User: The target is an ankyrin repeat domain-containing protein from Betaproteobacteria.

Target sequence: MISNYMAGHPGKDYGYDRLMEAVYYTPHLVRPMINSEPNLLNCKNYSGETVMHWFVVENDIEIVELLSSCGGMVSDYALAEACGMGHVDMVYLLLGIGVIPDLSFCKTLIKLNSGMPRKTLIKLRRAFNRYGYKLEWPLAGKMQF

Starting minibinder sequence: MLSDKELEFIFKRSLAFFGDEKIKKELIDLFYNNPEFKQFVLDNAHKYPGKLAVRIQEFLESL

Backbone model:
């Protein structure tokens, strides 16, 4: 078992917990489970977030690709979090599968990340430009606590 | 006047980089000095699975 927190962390929807456990412990069963119960991709925790969304935040490219290949999708909110975290490759992945960004919210979360390197900001702008979006603000802006 | 989404992002970001001593100190300071953020953490910390759950335990033990 992963830590007590994983075992005792209930999803809002029971299917959320089932899919999370499969991803962590029996990943070979993830595709058959989703094929049988496609709605598992839409099951949410109490924050309103799906399993795929959590692995976007964790920057797990392999798992997000697996879930996408099973028909999974995430919201503009998950994309904004990847952007604010500086997960450049995840941003490329999500834009590439067709997630439509909320550019204003992406900028807000980037500004909330006081430690984001300038090189990462440049890479994020390039990622958005590749898909026809302009990520406009003072590029060097930082947020302080 | 941070929204719930913004508070959640700050929490998740700080936990993702919790090994950085500056970020760790900032998270601890924010917890003690921002009642809205403190209440958000108390209400929502148990809801995060996986690697975030481990990082949350590390944070709570540092308080």
């Amino acid at each position: 078992m992963i830590s007590n927190y994983m075992a005792g962390h209930p999803g809002k929807d029971y299917g959320y917990d089932r899919l999370m456990e499969a991803v962590y412990y029996t990943p070979h069963l993830v595709r058959p489970m989703i094929n049988s119960e496609p709605n598992l991709l839409n099951c949410k925790n109490y924050s309103g977030e799906t399993v795929m969304h959590w692995f976007v935040v964790e920057n797990d490219i392999e798992i997000v690709e697996l879930l996408s290949s099973c028909g999974g999708m995430v919201s503009d909110y998950a994309l904004a979090e990847a952007c604010g975290m500086g997960h450049v490759d995840m941003v490329y992945l999500l834009l590439g599968i067709g997630v439509i960004p909320d550019l204003s919210f992406c900028k807000t979360l980037i500004k909330l990340n006081s430690g984001m390197p300038r090189k990462t900001l440049i890479k994020l702008r390039r990622a958005f430009n590749r898909y026809g979006y302009k990520l406009e603000w003072p590029l060097a802006g930082k947020m302080q606590f | 006047m941070l929204s719930d989404k913004e508070l959640e992002f700050i929490f998740k970001r700080s936990l993702a980089f919790f090994g950085d001593e500056k970020i760790k100190k900032e998270l601890i300071d924010l917890f003690y000095n921002n009642p809205e953020f403190k209440q958000f953490v108390l209400d929502n910390a148990h809801k995060y699975p996986g690697k975030l759950a481990v990082r949350i335990q590390e944070f709570l033990e540092s308080l």

Advisor: All structures and outcomes discussed here are computed predictions, not experimental measurements.

User: What does Glu6Asp do in the binder's first helix?

Advisor: It ranks lower than the starting design, our incumbent. Glu6 rests against the target's Thr108 and Leu112. Aspartate keeps the charge but may be too short to reach them, though the variant cannot be placed reliably.

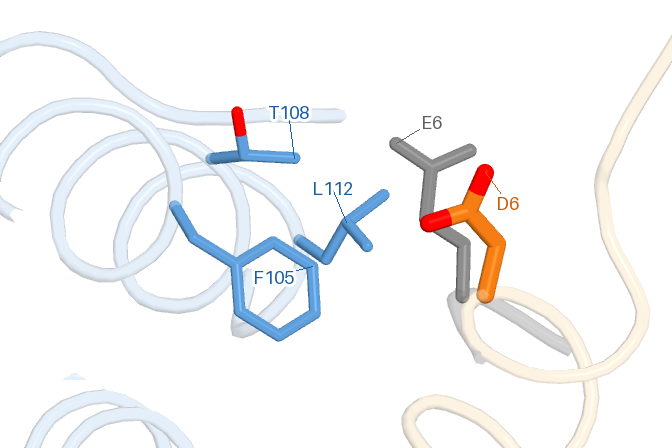
Glu6Asp is overlaid on the earlier pose, with the old side chain gray, the new one orange, and target Phe105, Thr108 and Leu112 blue. The close-ups each come from a single predicted structure, whose polar contacts are dashed; the text follows the consensus of the predictions, so the two can differ.

User: And His46Phe, in helix 3?

Advisor: The ranking hardly moves, so the incumbent stays. A backbone hydrogen bond to target His9 gives way to a glancing contact with target Pro10. Binder Pro49 also loses target Tyr16, and binder Arg55 its salt bridge to target Glu58, suggesting these contacts are dispensable.

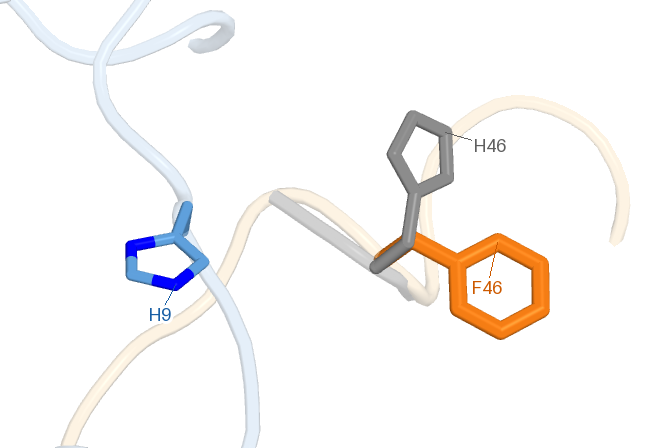
His46Phe appears beside target His9.

User: How does Phe9Met fare in helix 1?

Advisor: It underperforms in silico. Phe9 nestles among the target's Glu81, Gly84, Met85, Leu109, Leu112 and Asn113. Methionine yields no dependable pose; a flexible chain probably fills this largely hydrophobic pocket less well than a ring.

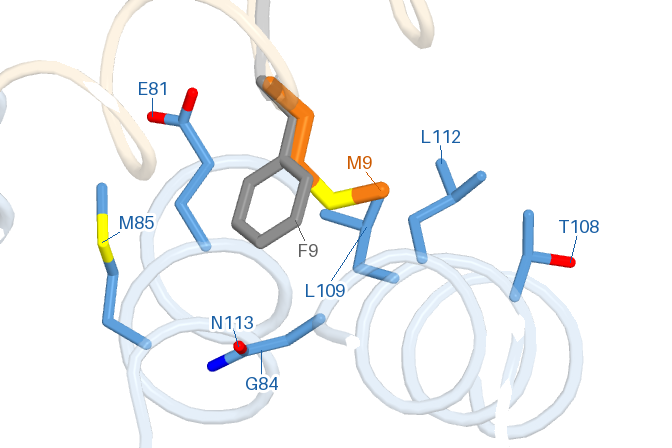
Phe9Met is laid onto the earlier pose among target Met85, Leu109 and Leu112.

User: What about Leu30Ile+Pro49Lys?

Advisor: The pair is inferior by the score. Binder Leu30, in helix 2, has no steady target contact, while the loop residue Pro49 lies against target Tyr16 and Trp54. Losing that packing is a plausible cause, but the new pose is uncertain and neither mutation is isolated.

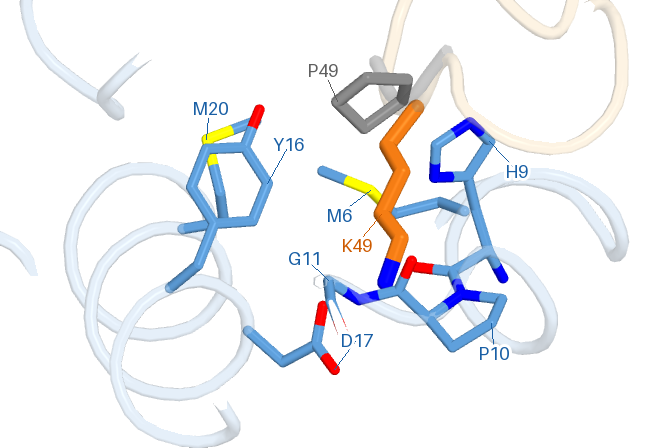
Pro49Lys is superimposed on the earlier pose near target Tyr16 and Met20.

User: And Lys47Ser+Val54Leu, in helices 3 and 4?

Advisor: This ranks about level and is not kept. Lys47 leans on target Tyr46, which serine only grazes, and Leu54 lacks valine's faint contacts with target Ser3 and Tyr5. Binder Phe9, Pro49 and Arg55 also lose contacts with target Glu81, Tyr16 and Glu58, respectively, at no evident net cost.

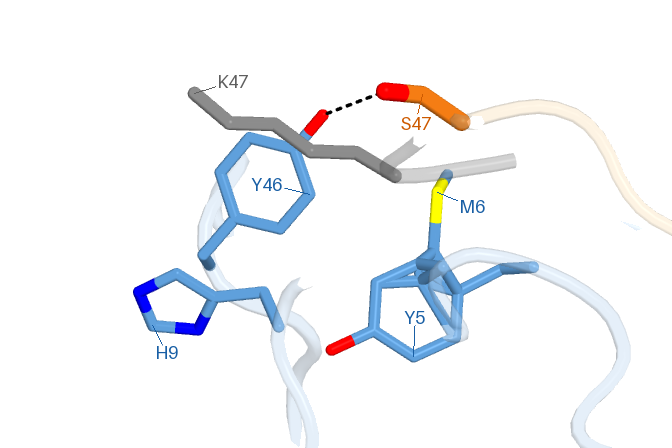
Lys47Ser is shown with target Tyr5 and Tyr46.

User: What happens with Glu6Arg?

Advisor: The modelled interaction gets weaker. Arginine brings extra bulk and the opposite charge to where glutamate meets target Thr108 and Leu112. Either could matter, and there is no trustworthy pose to consult.

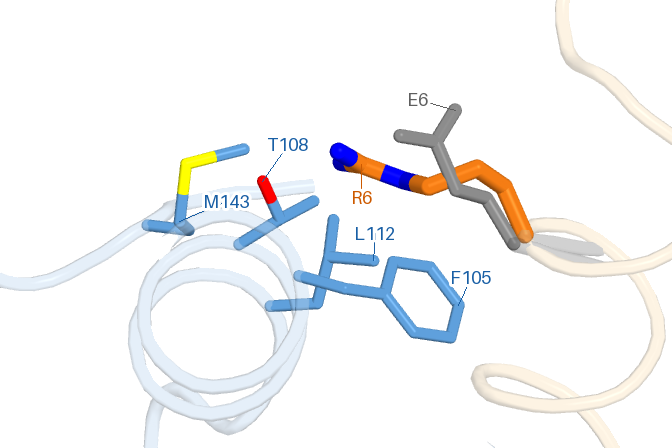
Glu6Arg is set on the earlier pose beside target Thr108 and Leu112.

User: And Phe9Tyr?

Advisor: It ranks lower. The ring survives, but its added hydroxyl may be crowded or costly to bury near target Met85, Leu109 and Leu112. The variant's own contacts are unresolved.

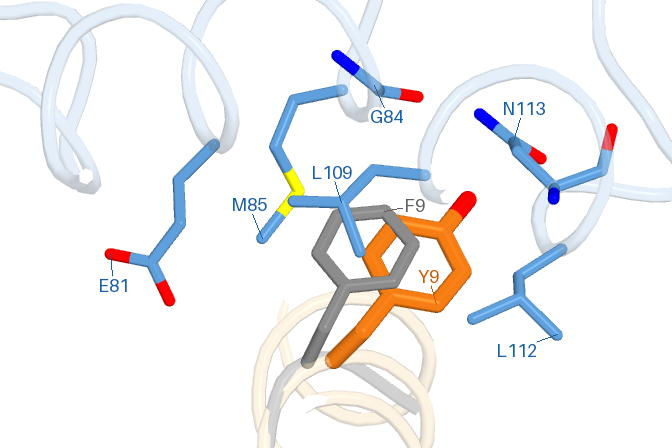
Phe9Tyr is overlaid on the earlier pose amid target Gly84, Met85 and Leu109.

User: How about Lys51Met, in helix 4?

Advisor: This variant underperforms in silico. Lys51 lies against target Glu58, so a neutral methionine may forfeit some charge attraction, although no reliable pose supports that reading.

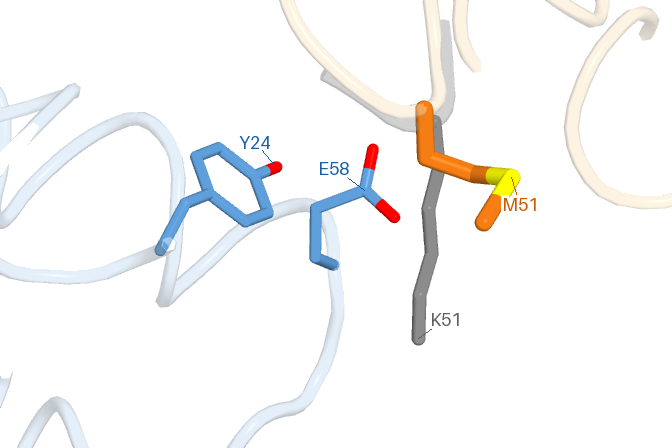
Lys51Met is placed on the earlier pose near target Tyr24 and Glu58.

User: What does Glu6Lys+Ile10Ala do?

Advisor: It is inferior by the score. Both original residues touch target Leu112, and the variant's placement is unclear. Alanine offers less hydrophobic surface, but since aspartate and arginine also fare poorly at binder position 6, lysine could be responsible too.

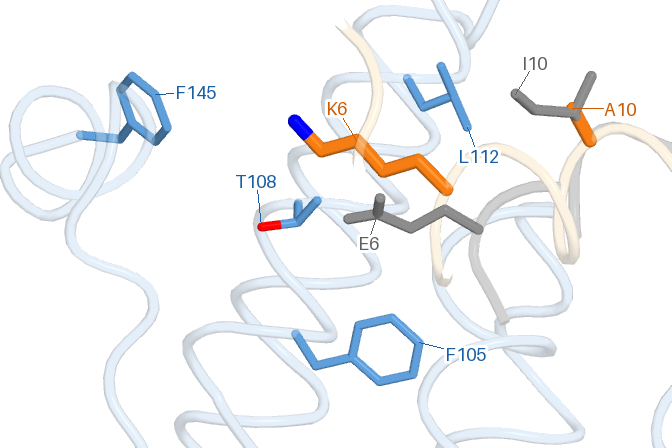
Glu6Lys+Ile10Ala appears with target Thr108, Leu112 and Phe145.

User: And Ile10Val?

Advisor: It roughly ties with the incumbent, so Ile10 stays. Valine preserves the contact with target Leu112 and also meets target Phe145, while binder Pro49 loses target Tyr16. A smaller branched hydrophobe seems adequate here.

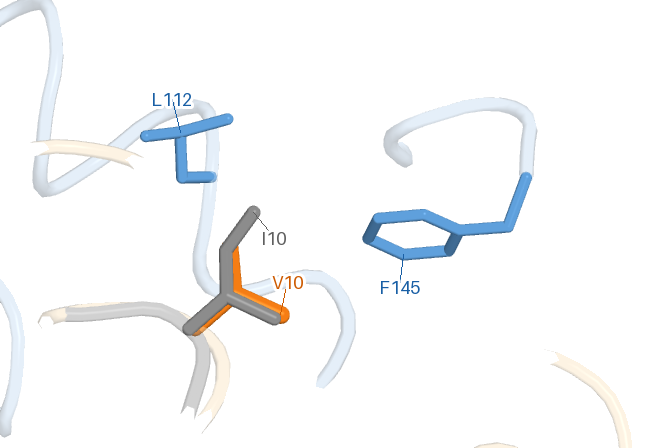
Ile10Val sits beside target Leu112 and Phe145.

User: What about Arg55Lys, in helix 4?

Advisor: The ranking is essentially unchanged, and the mutation is dropped. The salt bridge to target Glu58 disappears, as does binder Pro49's contact with target Tyr16. Binder Lys51 gains a backbone hydrogen bond to that glutamate, which may compensate, or the bridge may simply matter little.

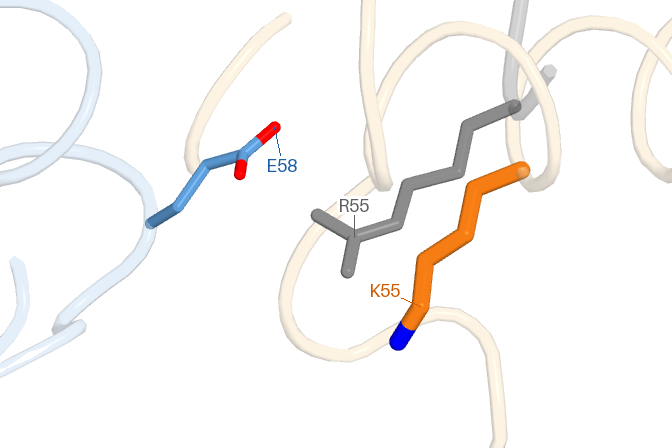
Arg55Lys is shown with target Glu58.

User: How does Ala16Val fare in helix 1?

Advisor: It ranks far higher and becomes the incumbent. Alanine scarcely reaches target Met85, whereas valine settles against it. The two extra methyl groups probably fill a hydrophobic gap. The gain comes despite binder Pro49 losing target Tyr16 and binder Arg55 losing its salt bridge.

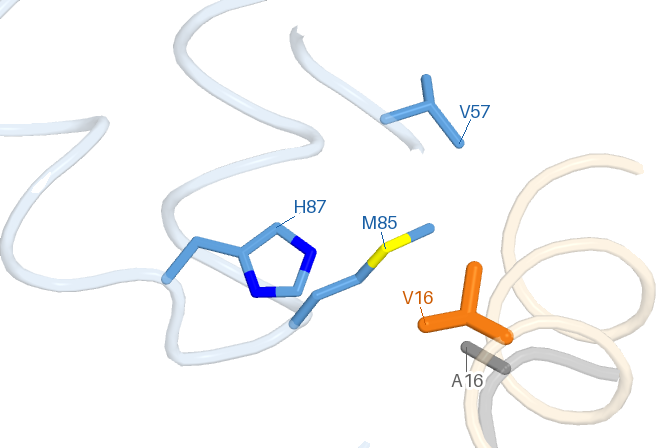
Ala16Val appears with target Val57, Met85 and His87.

User: And Phe9Gln on that background?

Advisor: The modelled interaction gets much weaker. No convincing pose emerges, but a polar amide seems a poor substitute for a ring against target Met85, Leu109 and Leu112. Alongside methionine and tyrosine, it suggests that both shape and hydrophobicity count.

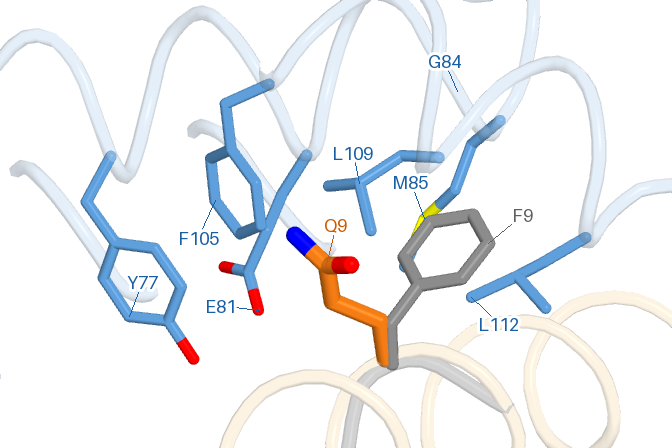
Phe9Gln is laid onto the earlier pose among target Met85, Leu109 and Leu112.

User: What does Leu52Lys do in helix 4?

Advisor: It outperforms the incumbent in silico and replaces it. Leucine rests on target Trp54, while lysine just brushes target Glu58. Binder Lys51 leaves that glutamate, and binder Val16 gains target Val57. Charge attraction or better seating of helix 1 might help, but the contacts do not settle the cause.

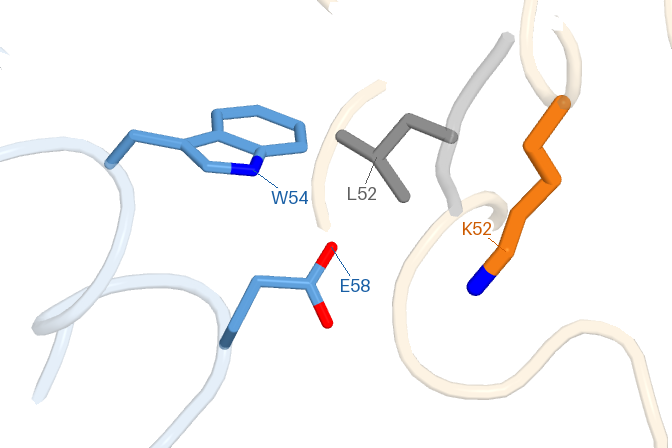
Leu52Lys is drawn with target Trp54 and Glu58.

User: And Tyr48Pro+Pro49Ser, in the loop before helix 4?

Advisor: The pair ranks far lower. Both original residues lie on target Trp54, with Pro49 also reaching target Met20, and neither replacement holds a steady contact. Binder Glu8 loses its hydrogen bond to target Tyr77 as well. The loop probably loses a hydrophobic anchor, though each mutation's share is unknown.

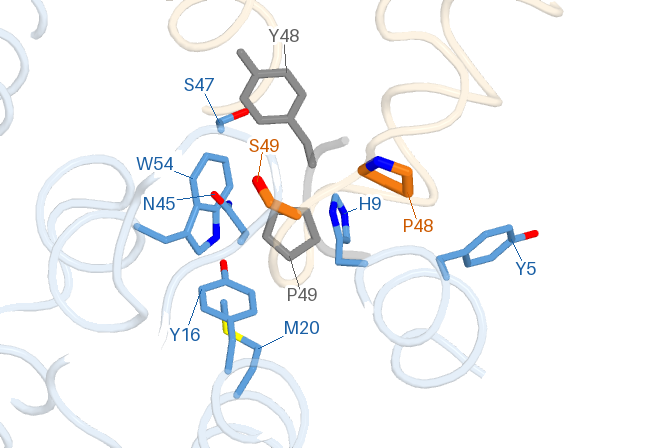
Tyr48Pro+Pro49Ser appears near target Tyr16, Met20 and Trp54.

User: How about Asp4Glu+Glu8Ser, in helix 1?

Advisor: This variant is superior by the score, and both mutations carry forward. Binder position 4 has no steady contact before or after. Glu8 hydrogen-bonds to target Tyr77 but sits near the like charge of target Glu49; serine only skims the tyrosine. Relieved repulsion may outweigh the lost bond, but neither mutation is tested alone.

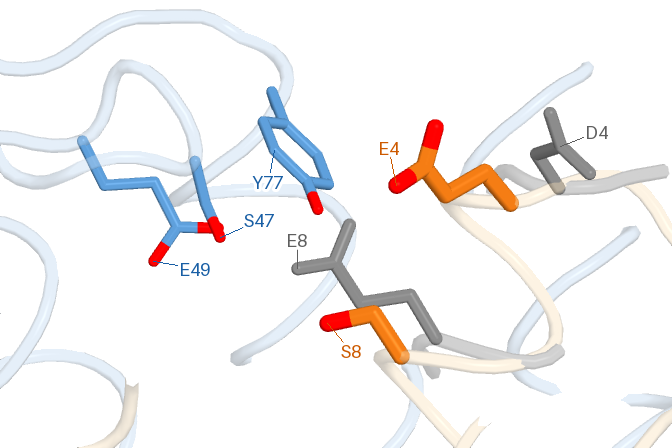
Asp4Glu+Glu8Ser is shown with target Ser47, Glu49 and Tyr77.

User: What happens with Lys22Ala, in helix 2?

Advisor: It ranks about the same, so the incumbent stands. Lysine's marginal contact with target Gly115 vanishes, and apparently contributes little.

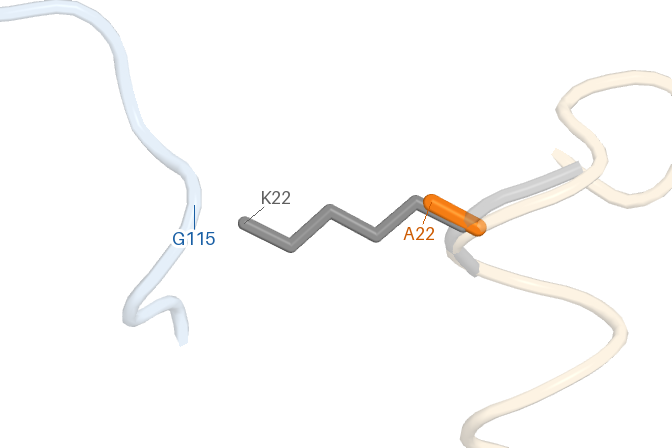
Lys22Ala sits near target Gly115.

User: And His46Leu?

Advisor: It underperforms in silico. His46 has no steady target contact in the incumbent. Leucine grazes target Gly8 and Pro10, while binder Tyr48 comes off target Trp54. Since phenylalanine is tolerated in the starting design, that indirect loss seems a likelier cause than a need for histidine.

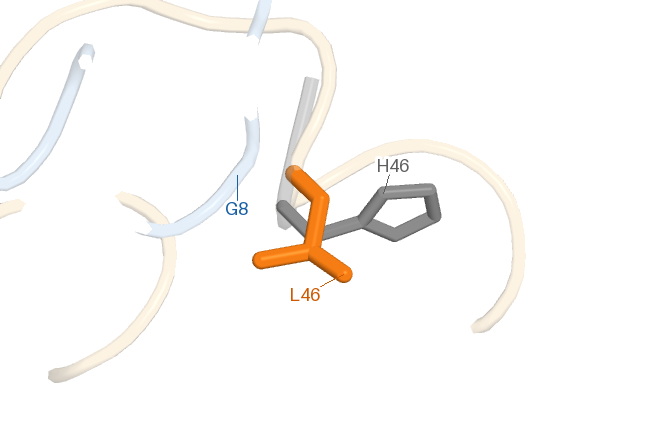
His46Leu appears beside target Gly8.

User: What does Pro49Gly do?

Advisor: The modelled interaction gets weaker. Proline's packing against target Met20 and Trp54 gives way to faint contacts with target Tyr5, Met6 and Ala7. Binder Lys52 picks up target Asn4, but binder Phe17 loses target His87. Glycine probably costs both hydrophobic surface and loop rigidity.

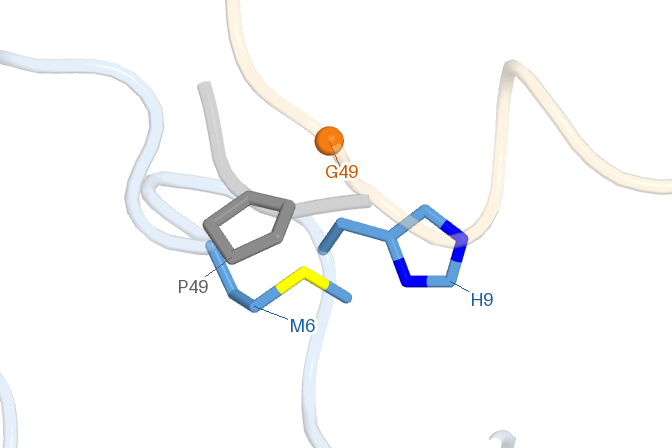
Pro49Gly is shown near target Met6 and His9, with the old binder laid onto the new pose.

User: Which design is best overall?

Advisor: The one carrying Asp4Glu+Glu8Ser+Ala16Val+Leu52Lys. It ranks far higher than the start, and its interface is predicted with confidence.

Final sequence: MLSEKELSFIFKRSLVFFGDEKIKKELIDLFYNNPEFKQFVLDNAHKYPGKKAVRIQEFLESL

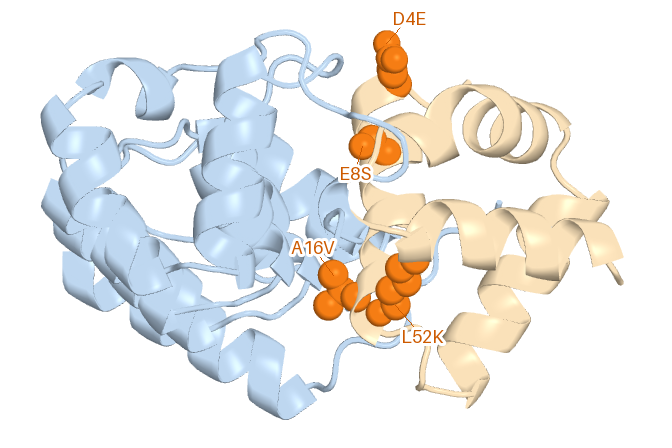
The final complex shows the target in pale blue and the binder in pale orange, with side chains that differ from the start as orange spheres.

User: What does this target want from a binder?

Advisor: The predictions favor two hydrophobic anchors. One is helix 1, with Phe9 in the pocket around target Met85, Leu109 and Leu112, valine at binder position 16 against target Val57 and Met85, and isoleucine or valine at binder position 10. Polar residues flank it: binder Glu6 lies along target Thr108 and Leu112, binder Lys12 forms salt bridges with target Glu49 and Glu81, and binder Arg13 hydrogen-bonds to target Asn113, though positions 12 and 13 are never varied.

The other is the binder loop, where aromatic Tyr48 and rigid Pro49 cover target Trp54, the proline also meets target Met20, and binder Gly50 makes a backbone hydrogen bond to target Tyr5.

The predictions also favor lysine over leucine at binder position 52, and possibly a small neutral residue at 8, near the target's acidic groups. They disfavor methionine, tyrosine or glutamine at binder position 9, shortening or reversing the charge of Glu6, methionine at 51, and mutations that pull the loop off target Trp54.